The starting design was an antibody Fv directed at a SnoaL-like domain protein from Rhodobacterales. Every structure and outcome described here came from model predictions rather than experiments.

Target sequence: MSFYEKYQRAWDEQDIGALLELYHPDYKRIFHATGKEQGFDELEDIMTRWLMGTQRNQRRCLYENSEIVVEHFIAEFQDNTTEAVLTVHLLKDGLLWRTETGATPLFTKA

Starting design: VH: QVQLQQSGAELVRPGTSVKISCKASGYTKKIIGMGWVKQRPGHGLEWIGDIRPRRGRTNYNEKFKGKATLTADTSSSTAYMQLSSLTSEDSAVYFCATFVGGSQYWGQGTTLTVSS VL: DIQMTQSSSSFSVSLGDRTTITCKASEDDDYIFAWFQQKPGNAPRLLISGAFNLQTGVPSRFSGSGSGKDYTLSITSLQTEDVATYYCQQLDDKIYTFGGGTKLEIK

Here is the predicted structure of the unmutated complex.
């Protein structure tokens, strides 16, 4: 099973413990709009909010190897907004080490 | 498949304490979080608090501070709730539920009867 | 602090009818909204998370909607097994608040 397949299976099974084991202890994600960093210690809360409040549709692995995973999905949020999300994950020692995400708002019309 | 097995029913006297256990089985990983819920006959669900052993966090509903104490033993995948200074108001069914995925897995409930 | 108000404590409905249960939050914030079903003698069962995300194994006759402070659980074509008490819930990383519950009975 590829890294991407293990990663998505852990999300589908809502197994935060399995998810956490896929992350390097030095993991960081930087939100470009705010400059805010999220590290390993924030992951449980982030994963809980995503599992409970977000639906990830049309998930695709665009590329993966031993150093990088590139994925895309459509996120639907509780407030009825949607985003197309492109994410680049860098791996270190087979674990998620850095994540950079671009998100494009999609206009949802009533 | 995750199963939460709670300790059996308790019949106790007022003014004593009781400790209810909740053991997770079928879990391939450590318990991330465990919530506790009270349900009195004829009443709705009340959140008591939750414990997140990995984060070293315990959160309590203000109503239950001083009444409930939440602990966990990660090596045995077991969470505990101690209820102290018991009164008839504490007679209820108590549920544990995993914090993962919005409390998707629930224990079977533990009936506590506080009788003089 | 959050308070969740459900519109009715109970009401009777006919089999096959459409029924709605409403829930109003005291605050409009970043809280995640969920619906639970509980039958007598059983633990609650999560039906819907994130206001509209139907959980696996929940019949498609259940749906959720809402935004801001006002949320609705809808049941189309009501079945006998839908006789239960329904609770709304709001949560964040520190607070979990249940509504008072709405009991459905069949005429």
């Amino acid at each position: 099973m590829s890294f991407y397949e293990k990663y998505q299976r852990a999300w589908d099974e809502q197994d935060i413990g399995a998810l956490l084991e896929l992350y390097h202890p030095d993991y960081k994600r930087i939100f470009h709009a705010t400059g805010k960093e999220q590290g390993f210690d924030e992951l449980e809360d982030i994963m809980t909010r995503w599992l409970m409040g977000t639906q990830r549709n049309q998930r695709r692995c665009l590329y993966e190897n031993s150093e990088i995973v590139v994925e895309h999905f459509i996120a639907e949020f509780q407030d009825n907004t949607t985003e197309a999300v492109l994410t680049v994950h860098l791996l270190k020692d087979g674990l998620l080490w850095r994540t950079e995400t671009g998100a494009t708002p999609l206009f949802t019309k009533a | 498949q995750v199963q939460l097995q709670q300790s059996g029913a308790e019949l106790v006297r007022p003014g004593t304490s009781v400790k209810i256990s909740c053991k997770a089985s079928g879990y391939t990983k450590k318990i991330i979080g465990m919530g506790w819920v009270k349900q009195r006959p004829g009443h709705g669900l009340e959140w008591i608090g939750d414990i997140r052993p990995r984060r070293g966090r315990t959160n309590y509903n203000e109503k239950f501070k001083g009444k409930a104490t939440l602990t966990a033993d990660t090596s045995s995948s077991t969470a505990y709730m101690q209820l102290s200074s018991l009164t008839s108001e504490d007679s209820a069914v108590y549920f544990c539920a995993t914090f993962v995925g919005g409390s998707q897995y629930w224990g079977q409930g533990t009936t506590l009867t506080v009788s003089s | 602090d959050i308070q969740m108000t459900q519109s009715s404590s109970s009401f009777s409905v006919s089999l096959g009818d459409r029924t709605t249960i409403t829930c109003k939050a005291s605050e409009d914030d970043d809280y995640i909204f969920a619906w639970f079903q509980q039958k007598p003698g059983n633990a609650p069962r999560l039906l819907i998370s994130g206001a509209f995300n139907l959980q696996t194994g929940v019949p498609s006759r259940f749906s959720g909607s809402g935004s801001g402070k006002d949320y609705t659980l809808s049941i189309t074509s009501l079945q006998t097994e839908d006789v239960a008490t329904y609770y709304c819930q709001q949560l964040d990383d520190k607070i979990y608040t249940f509504g008072g519950g709405t009991k459905l009975e069949i005429k």

Numbering runs sequentially along each chain, with H: and L: marking the heavy and light chains and target residues left unprefixed. The heavy chain lay against two target helices, where H:Lys29 paired with Glu21 and the arginines of CDR-H2 with Glu44 and Asp45. The light chain covered the helix end from Arg49 to Gly53 and the neighbouring stretch from Glu76 to Gln78. Each mutant was compared with the parent sequence, meaning the best design up to that point.

The first mutant combined L:Ile32Val and L:Leu91Tyr. The isoleucine, in CDR-L1, had rested against Arg49, Met52 and Gly53, while the leucine, in CDR-L3, only grazed Met52. Predicted affinity decreased sharply. No reliable pose emerged, and either substitution could have been responsible.

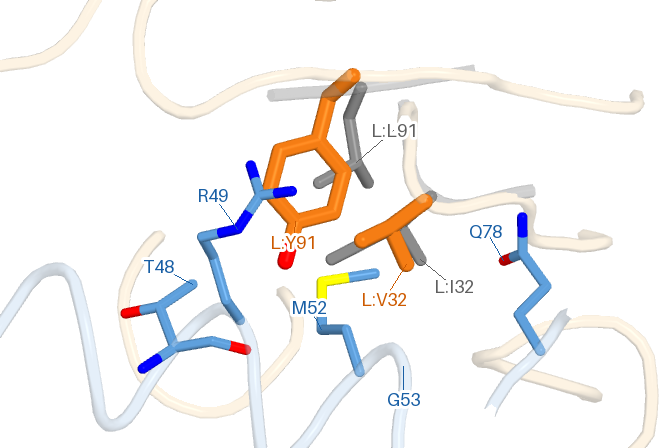
L:Ile32Val and L:Leu91Tyr near Thr48, Arg49, Met52, Gly53 and Gln78, with old side chains in gray, new ones in orange and target residues in blue. Each close-up shows one of several predicted models, with close polar atoms joined by dashes; a bond that most other predictions lack is treated as absent in the text.

L:Ile32Val was then made alone, shortening the side chain that lay on Arg49, Met52 and Gly53. Again there was a large decrease in predicted affinity, with no dependable pose. This substitution was thus enough to account for the previous result, perhaps because valine, one carbon smaller, left the helix end poorly covered.

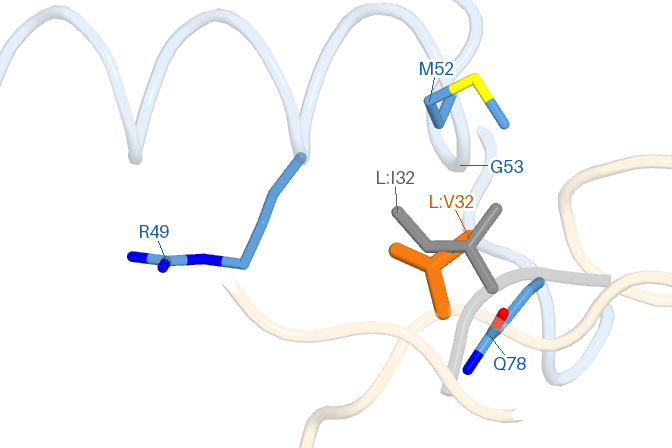
L:Ile32Val beside Arg49, Met52, Gly53 and Gln78.

H:Arg52Met replaced a CDR-H2 arginine that had formed a salt bridge with Asp45. Predicted affinity decreased. The methionine settled against Glu44 and L:Lys94 paired with Asp45 instead, an exchange that apparently did not repay the loss of the original charge pair.

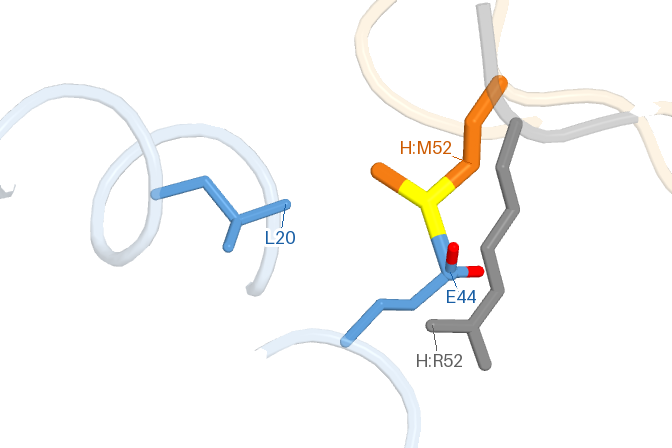
H:Arg52Met near Leu20 and Glu44, with the old binder superimposed on the new pose.

The next mutant joined H:Arg52Met to L:Tyr31Phe, L:Phe33Leu and L:Asn53Ile. The arginine had paired with Asp45, both aromatic residues had hydrogen-bonded to Gln78 through their backbones, and the CDR-L2 asparagine had skimmed Met52 to Gln55. Predicted affinity increased, and this mutant became the parent sequence. The backbone bonds survived, while H:Met52 only brushed Asp45. L:Ile53 fitted against Gly53, Thr54 and Gln55, L:Phe52 reached Gln55, and the framework residue L:Tyr71 bonded to Gln78. Since H:Arg52Met alone had been unfavourable, closer light-chain packing plausibly supplied the gain, although no single substitution could be credited.

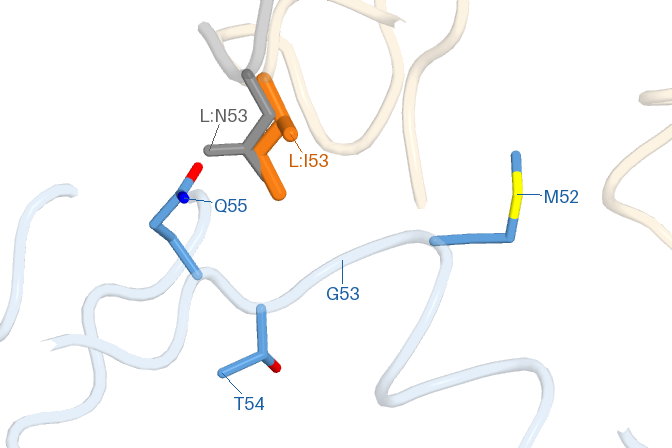
L:Asn53Ile alongside Met52, Gly53, Thr54 and Gln55.

H:Ile32Val and L:Ile53Lys altered a CDR-H1 residue lying on Ile16, Gly17 and Glu44 and the isoleucine covering Gly53 to Gln55. The result was a decrease in predicted affinity. The valine no longer reached Gly17, the lysine bonded to the backbone of Leu51 and Thr54, and H:Arg54 lost touch with Phe40. Hydrogen bonds from a flexible, charged side chain may have been a poor substitute for nonpolar packing, but the two effects were not separated.

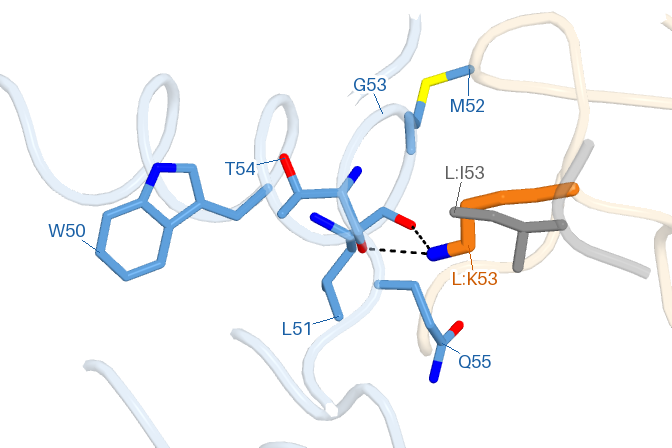
L:Ile53Lys and the target segment from Trp50 to Gln55.

H:Arg55Val, H:Val100Asn, L:Phe52Glu and L:Leu91Ile were introduced together. The arginine had engaged the Asp41 backbone and Asp45, and the valine had just reached Thr48. The phenylalanine had lain across Gln55 and Glu76 to Gln78, and the leucine against Met52. Predicted affinity decreased greatly, and the complex could not be placed with confidence. Removing a salt bridge and putting a carboxylate near Glu76 were both plausible causes.

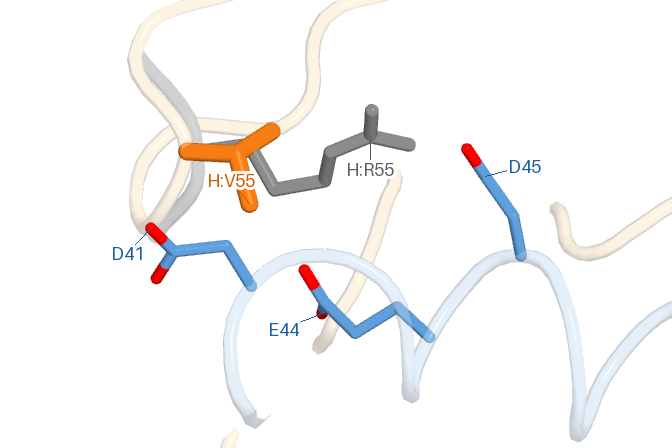
H:Arg55Val near Asp41, Glu44 and Asp45, with the mutant superimposed on the earlier design's pose.

H:Ile32Val returned alongside H:Arg57Lys, H:Gln104Asp and L:Asp93Asn. The isoleucine had contacted Ile16, Gly17 and Glu44, and the arginine had paired with Asp45. The glutamine had no stable contact, and the aspartate only a marginal one with Arg49. Predicted affinity was essentially unchanged, so the parent sequence was retained. The valine again missed Gly17, neither H:Lys57 nor H:Arg55 formed a salt bridge with Asp45, and the other new residues made no lasting contact. Those salt bridges may have been dispensable, or offset by removing the negative charge of L:Asp93. The tolerance of H:Val32 here also pointed tentatively to L:Ile53Lys as the cause of the earlier decrease.

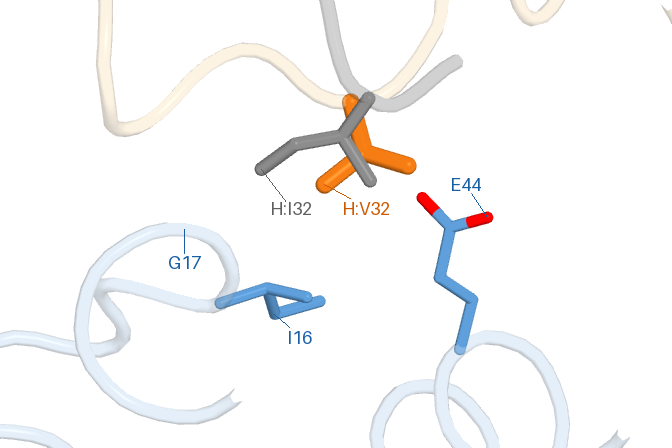
H:Ile32Val beside Ile16, Gly17 and Glu44.

L:Leu33Tyr and L:Phe52Ile changed a residue whose backbone bonded to Gln78 and the ring spanning Gln55, Glu76, Phe77 and Gln78. A steep decrease in predicted affinity followed. The backbone bond persisted, but the isoleucine touched Glu76, Gln78 and Asn80, leaving Gln55 and Phe77, and L:Tyr71 lost its bond to Gln78. A branched side chain probably could not cover this surface as a flat ring did, though the new tyrosine may also have contributed.

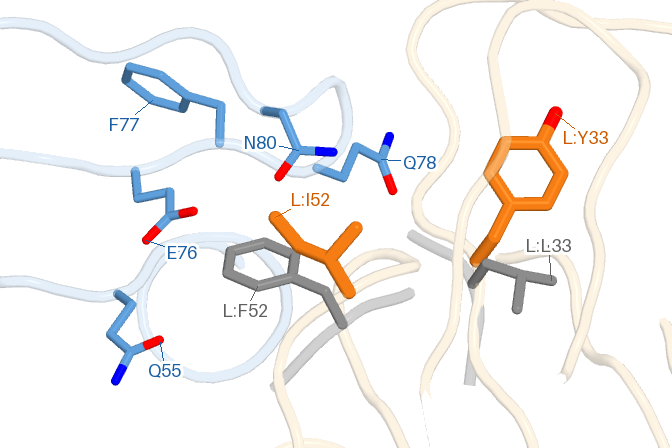
L:Phe52Ile and L:Leu33Tyr with Gln55, Glu76, Phe77, Gln78 and Asn80.

In CDR-L1, L:Asp30Ile replaced an aspartate that held Arg49 through a salt bridge and a backbone hydrogen bond. Predicted affinity decreased. The isoleucine made no persistent contact, suggesting that the carboxylate had helped hold the loop against the arginine.

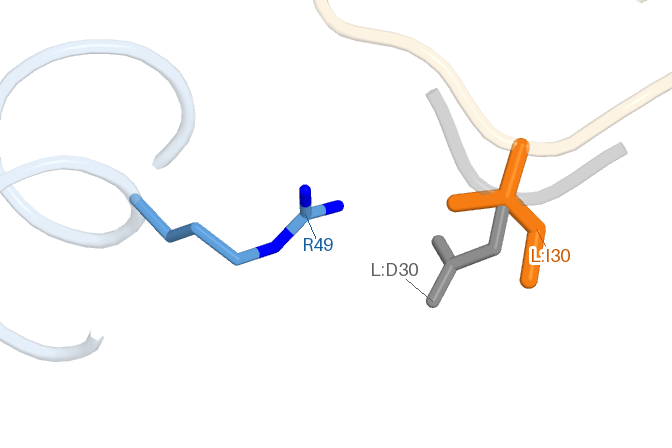
L:Asp30Ile next to Arg49.

H:Gly33Met and H:Gly102Lys added side chains at a CDR-H1 position with no steady contact and a CDR-H3 position just touching Met52. This brought an increase in predicted affinity, and both were carried forward. The lysine lay against Glu13 and Gln14 and bonded to Gln14 through its backbone, whereas the methionine had no stable partner, and L:Ile53 slipped off Gly53. A long, positive side chain likely suited this acidic edge of the site, although an indirect effect of the methionine could not be excluded.

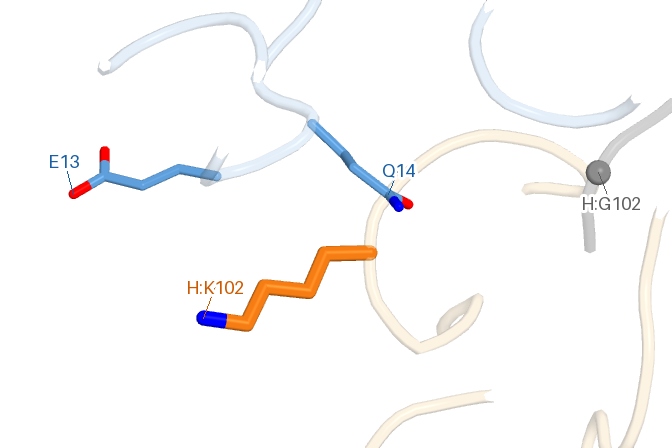
H:Gly102Lys near Glu13 and Gln14, with the old binder superimposed on the new pose.

L:Ile32Gln put an amide in place of the isoleucine resting on Arg49, Met52 and Gly53. Predicted affinity decreased markedly, and no trustworthy pose was found. A polar group was presumably ill suited to the largely nonpolar surface formed by the methionine, the glycine and the arginine's carbon chain.

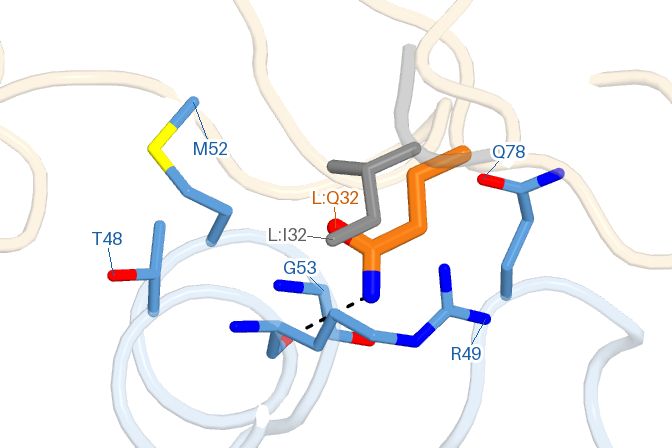
L:Ile32Gln among Thr48, Arg49, Met52, Gly53 and Gln78.

L:Ile32Pro changed the same residue, this time with H:Phe99Tyr at a CDR-H3 position that grazed Met52. The decrease in predicted affinity was large, and the pose was again uncertain. Proline could have both removed packing and distorted CDR-L1, but the tyrosine's share remained unknown.

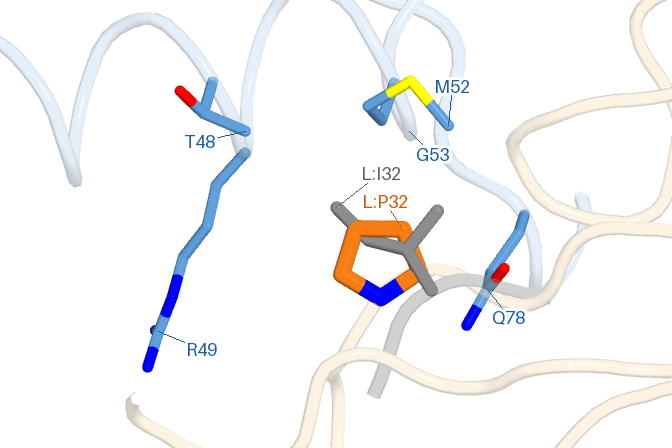
L:Ile32Pro among Thr48, Arg49, Met52, Gly53 and Gln78.

L:Ile32Met offered Arg49, Met52 and Gly53 an unbranched hydrophobic side chain of similar volume. Predicted affinity decreased substantially. The methionine kept Met52 and Gly53 but missed Arg49, L:Asp30 lost its backbone bond to that arginine, and H:Arg57 parted from Asp45. Taken with the valine and glutamine mutants, this implied that the site required the particular length and branching of isoleucine as well as its hydrophobicity.

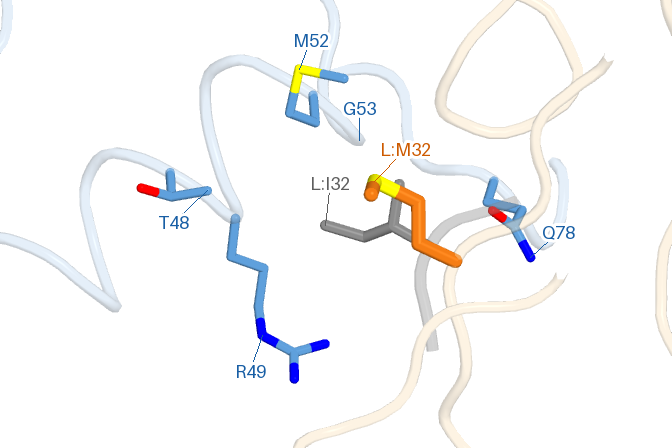
L:Ile32Met among Thr48, Arg49, Met52, Gly53 and Gln78.

L:Leu91Tyr was next made alone, at a leucine that now barely reached Thr48. Predicted affinity increased, making this the new parent sequence. The ring packed against Thr48, Arg49 and Met52, and the tyrosine hydrogen-bonded to Asp45. The pose shifted so that H:Arg54 paired with Glu21, H:Arg57 paired with Glu44, and H:Arg55 moved from Asp41 and Glu44 to Leu20. Tyrosine appeared to fill space that leucine had left open, a benefit that L:Ile32Val may have masked in the first mutant.

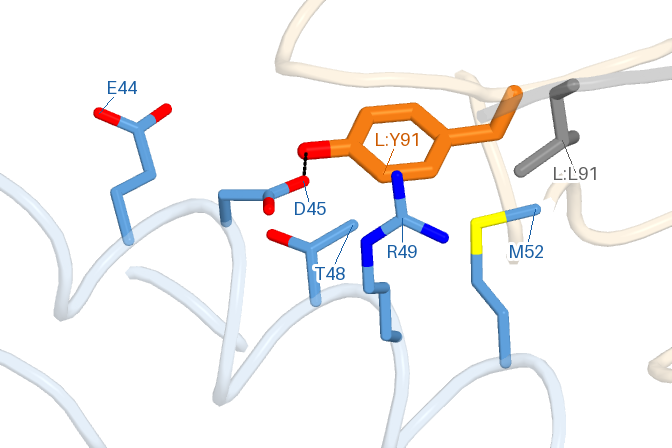
L:Leu91Tyr with Glu44, Asp45, Thr48, Arg49 and Met52.

H:Ser103Lys lengthened a CDR-H3 residue that had no regular contact with the target. Predicted affinity decreased. The lysine met Gln14 through packing and a backbone bond, but the pose moved again. Although H:Lys29 paired with Glu21 and H:Ile32 gained packing, the salt bridges of H:Arg54 and H:Arg57 and the contact of H:Arg55 with Leu20 disappeared. The new contacts seemed to be worth less than the arrangement they displaced.

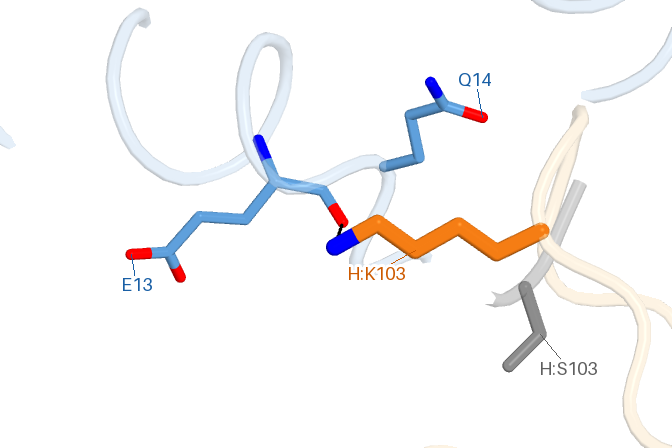
H:Ser103Lys near Glu13 and Gln14.

H:Arg57Ala and L:Phe52His replaced the arginine paired with Glu44 and the ring covering Gln55 and Glu76 to Gln78. Predicted affinity showed a large decrease. The alanine made no steady contact, and the histidine retained only Gln78, bonding to its backbone. L:Ile53 also left Thr54, and L:Tyr71 released Gln78. The smaller, more polar ring probably weakened this whole patch, although the lost salt bridge could have contributed too.

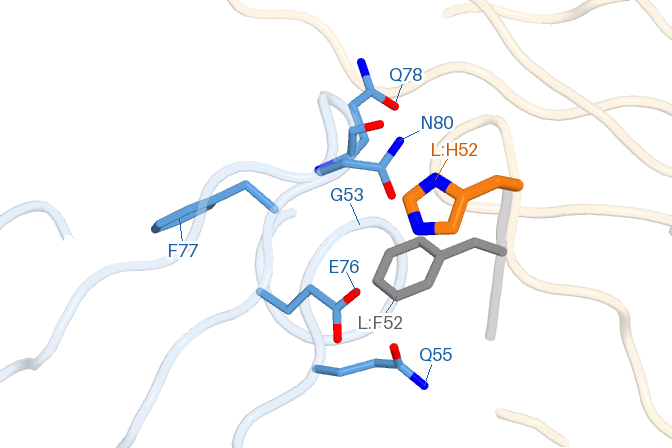
L:Phe52His with Gly53, Gln55, Glu76, Phe77, Gln78 and Asn80.

The best design overall was the mutant that added L:Leu91Tyr alone. It also carried H:Gly33Met, H:Arg52Met, H:Gly102Lys, L:Tyr31Phe, L:Phe33Leu and L:Asn53Ile. Its predicted affinity was greatly increased over the starting design, and its interface was modelled with confidence.

Final design: VH: QVQLQQSGAELVRPGTSVKISCKASGYTKKIIMMGWVKQRPGHGLEWIGDIMPRRGRTNYNEKFKGKATLTADTSSSTAYMQLSSLTSEDSAVYFCATFVGKSQYWGQGTTLTVSS VL: DIQMTQSSSSFSVSLGDRTTITCKASEDDDFILAWFQQKPGNAPRLLISGAFILQTGVPSRFSGSGSGKDYTLSITSLQTEDVATYYCQQYDDKIYTFGGGTKLEIK

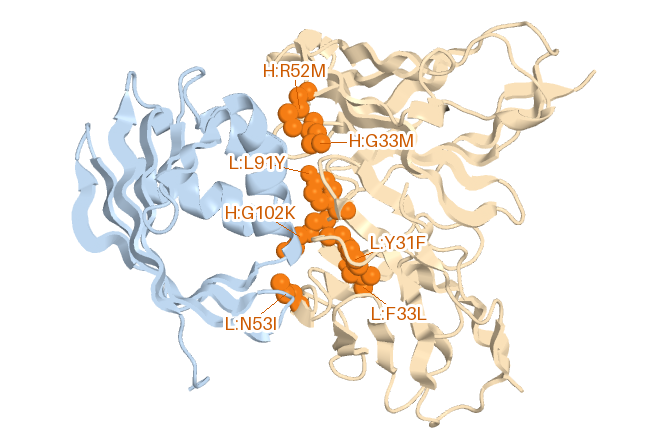
The whole final complex, with the target in pale blue, the binder in pale orange and side chains that differ from the start as orange spheres.

The predictions favoured a binder that fitted closely around the helix end from Thr48 to Gly53. The clearest preferences were for L:Ile32 on Arg49, Met52 and Gly53, for L:Tyr91 packing on that helix while reaching Asp45, and for an acidic L:Asp30 beside Arg49. Evidence from combined substitutions also supported a broad nonpolar ring at L:Phe52, hydrophobic packing at L:Ile53 and a long basic side chain at H:Lys102. Backbone bonds from CDR-L1 to Gln78 tolerated different side chains, while the CDR-H2 arginines complemented Glu21 and Glu44, with partners that depended on the pose. The changes to avoid, on these predictions, were replacing L:Ile32 even conservatively, giving up the ring of L:Phe52 or making it polar, and adding a further lysine at H:Ser103, where a new contact came at the expense of established ones.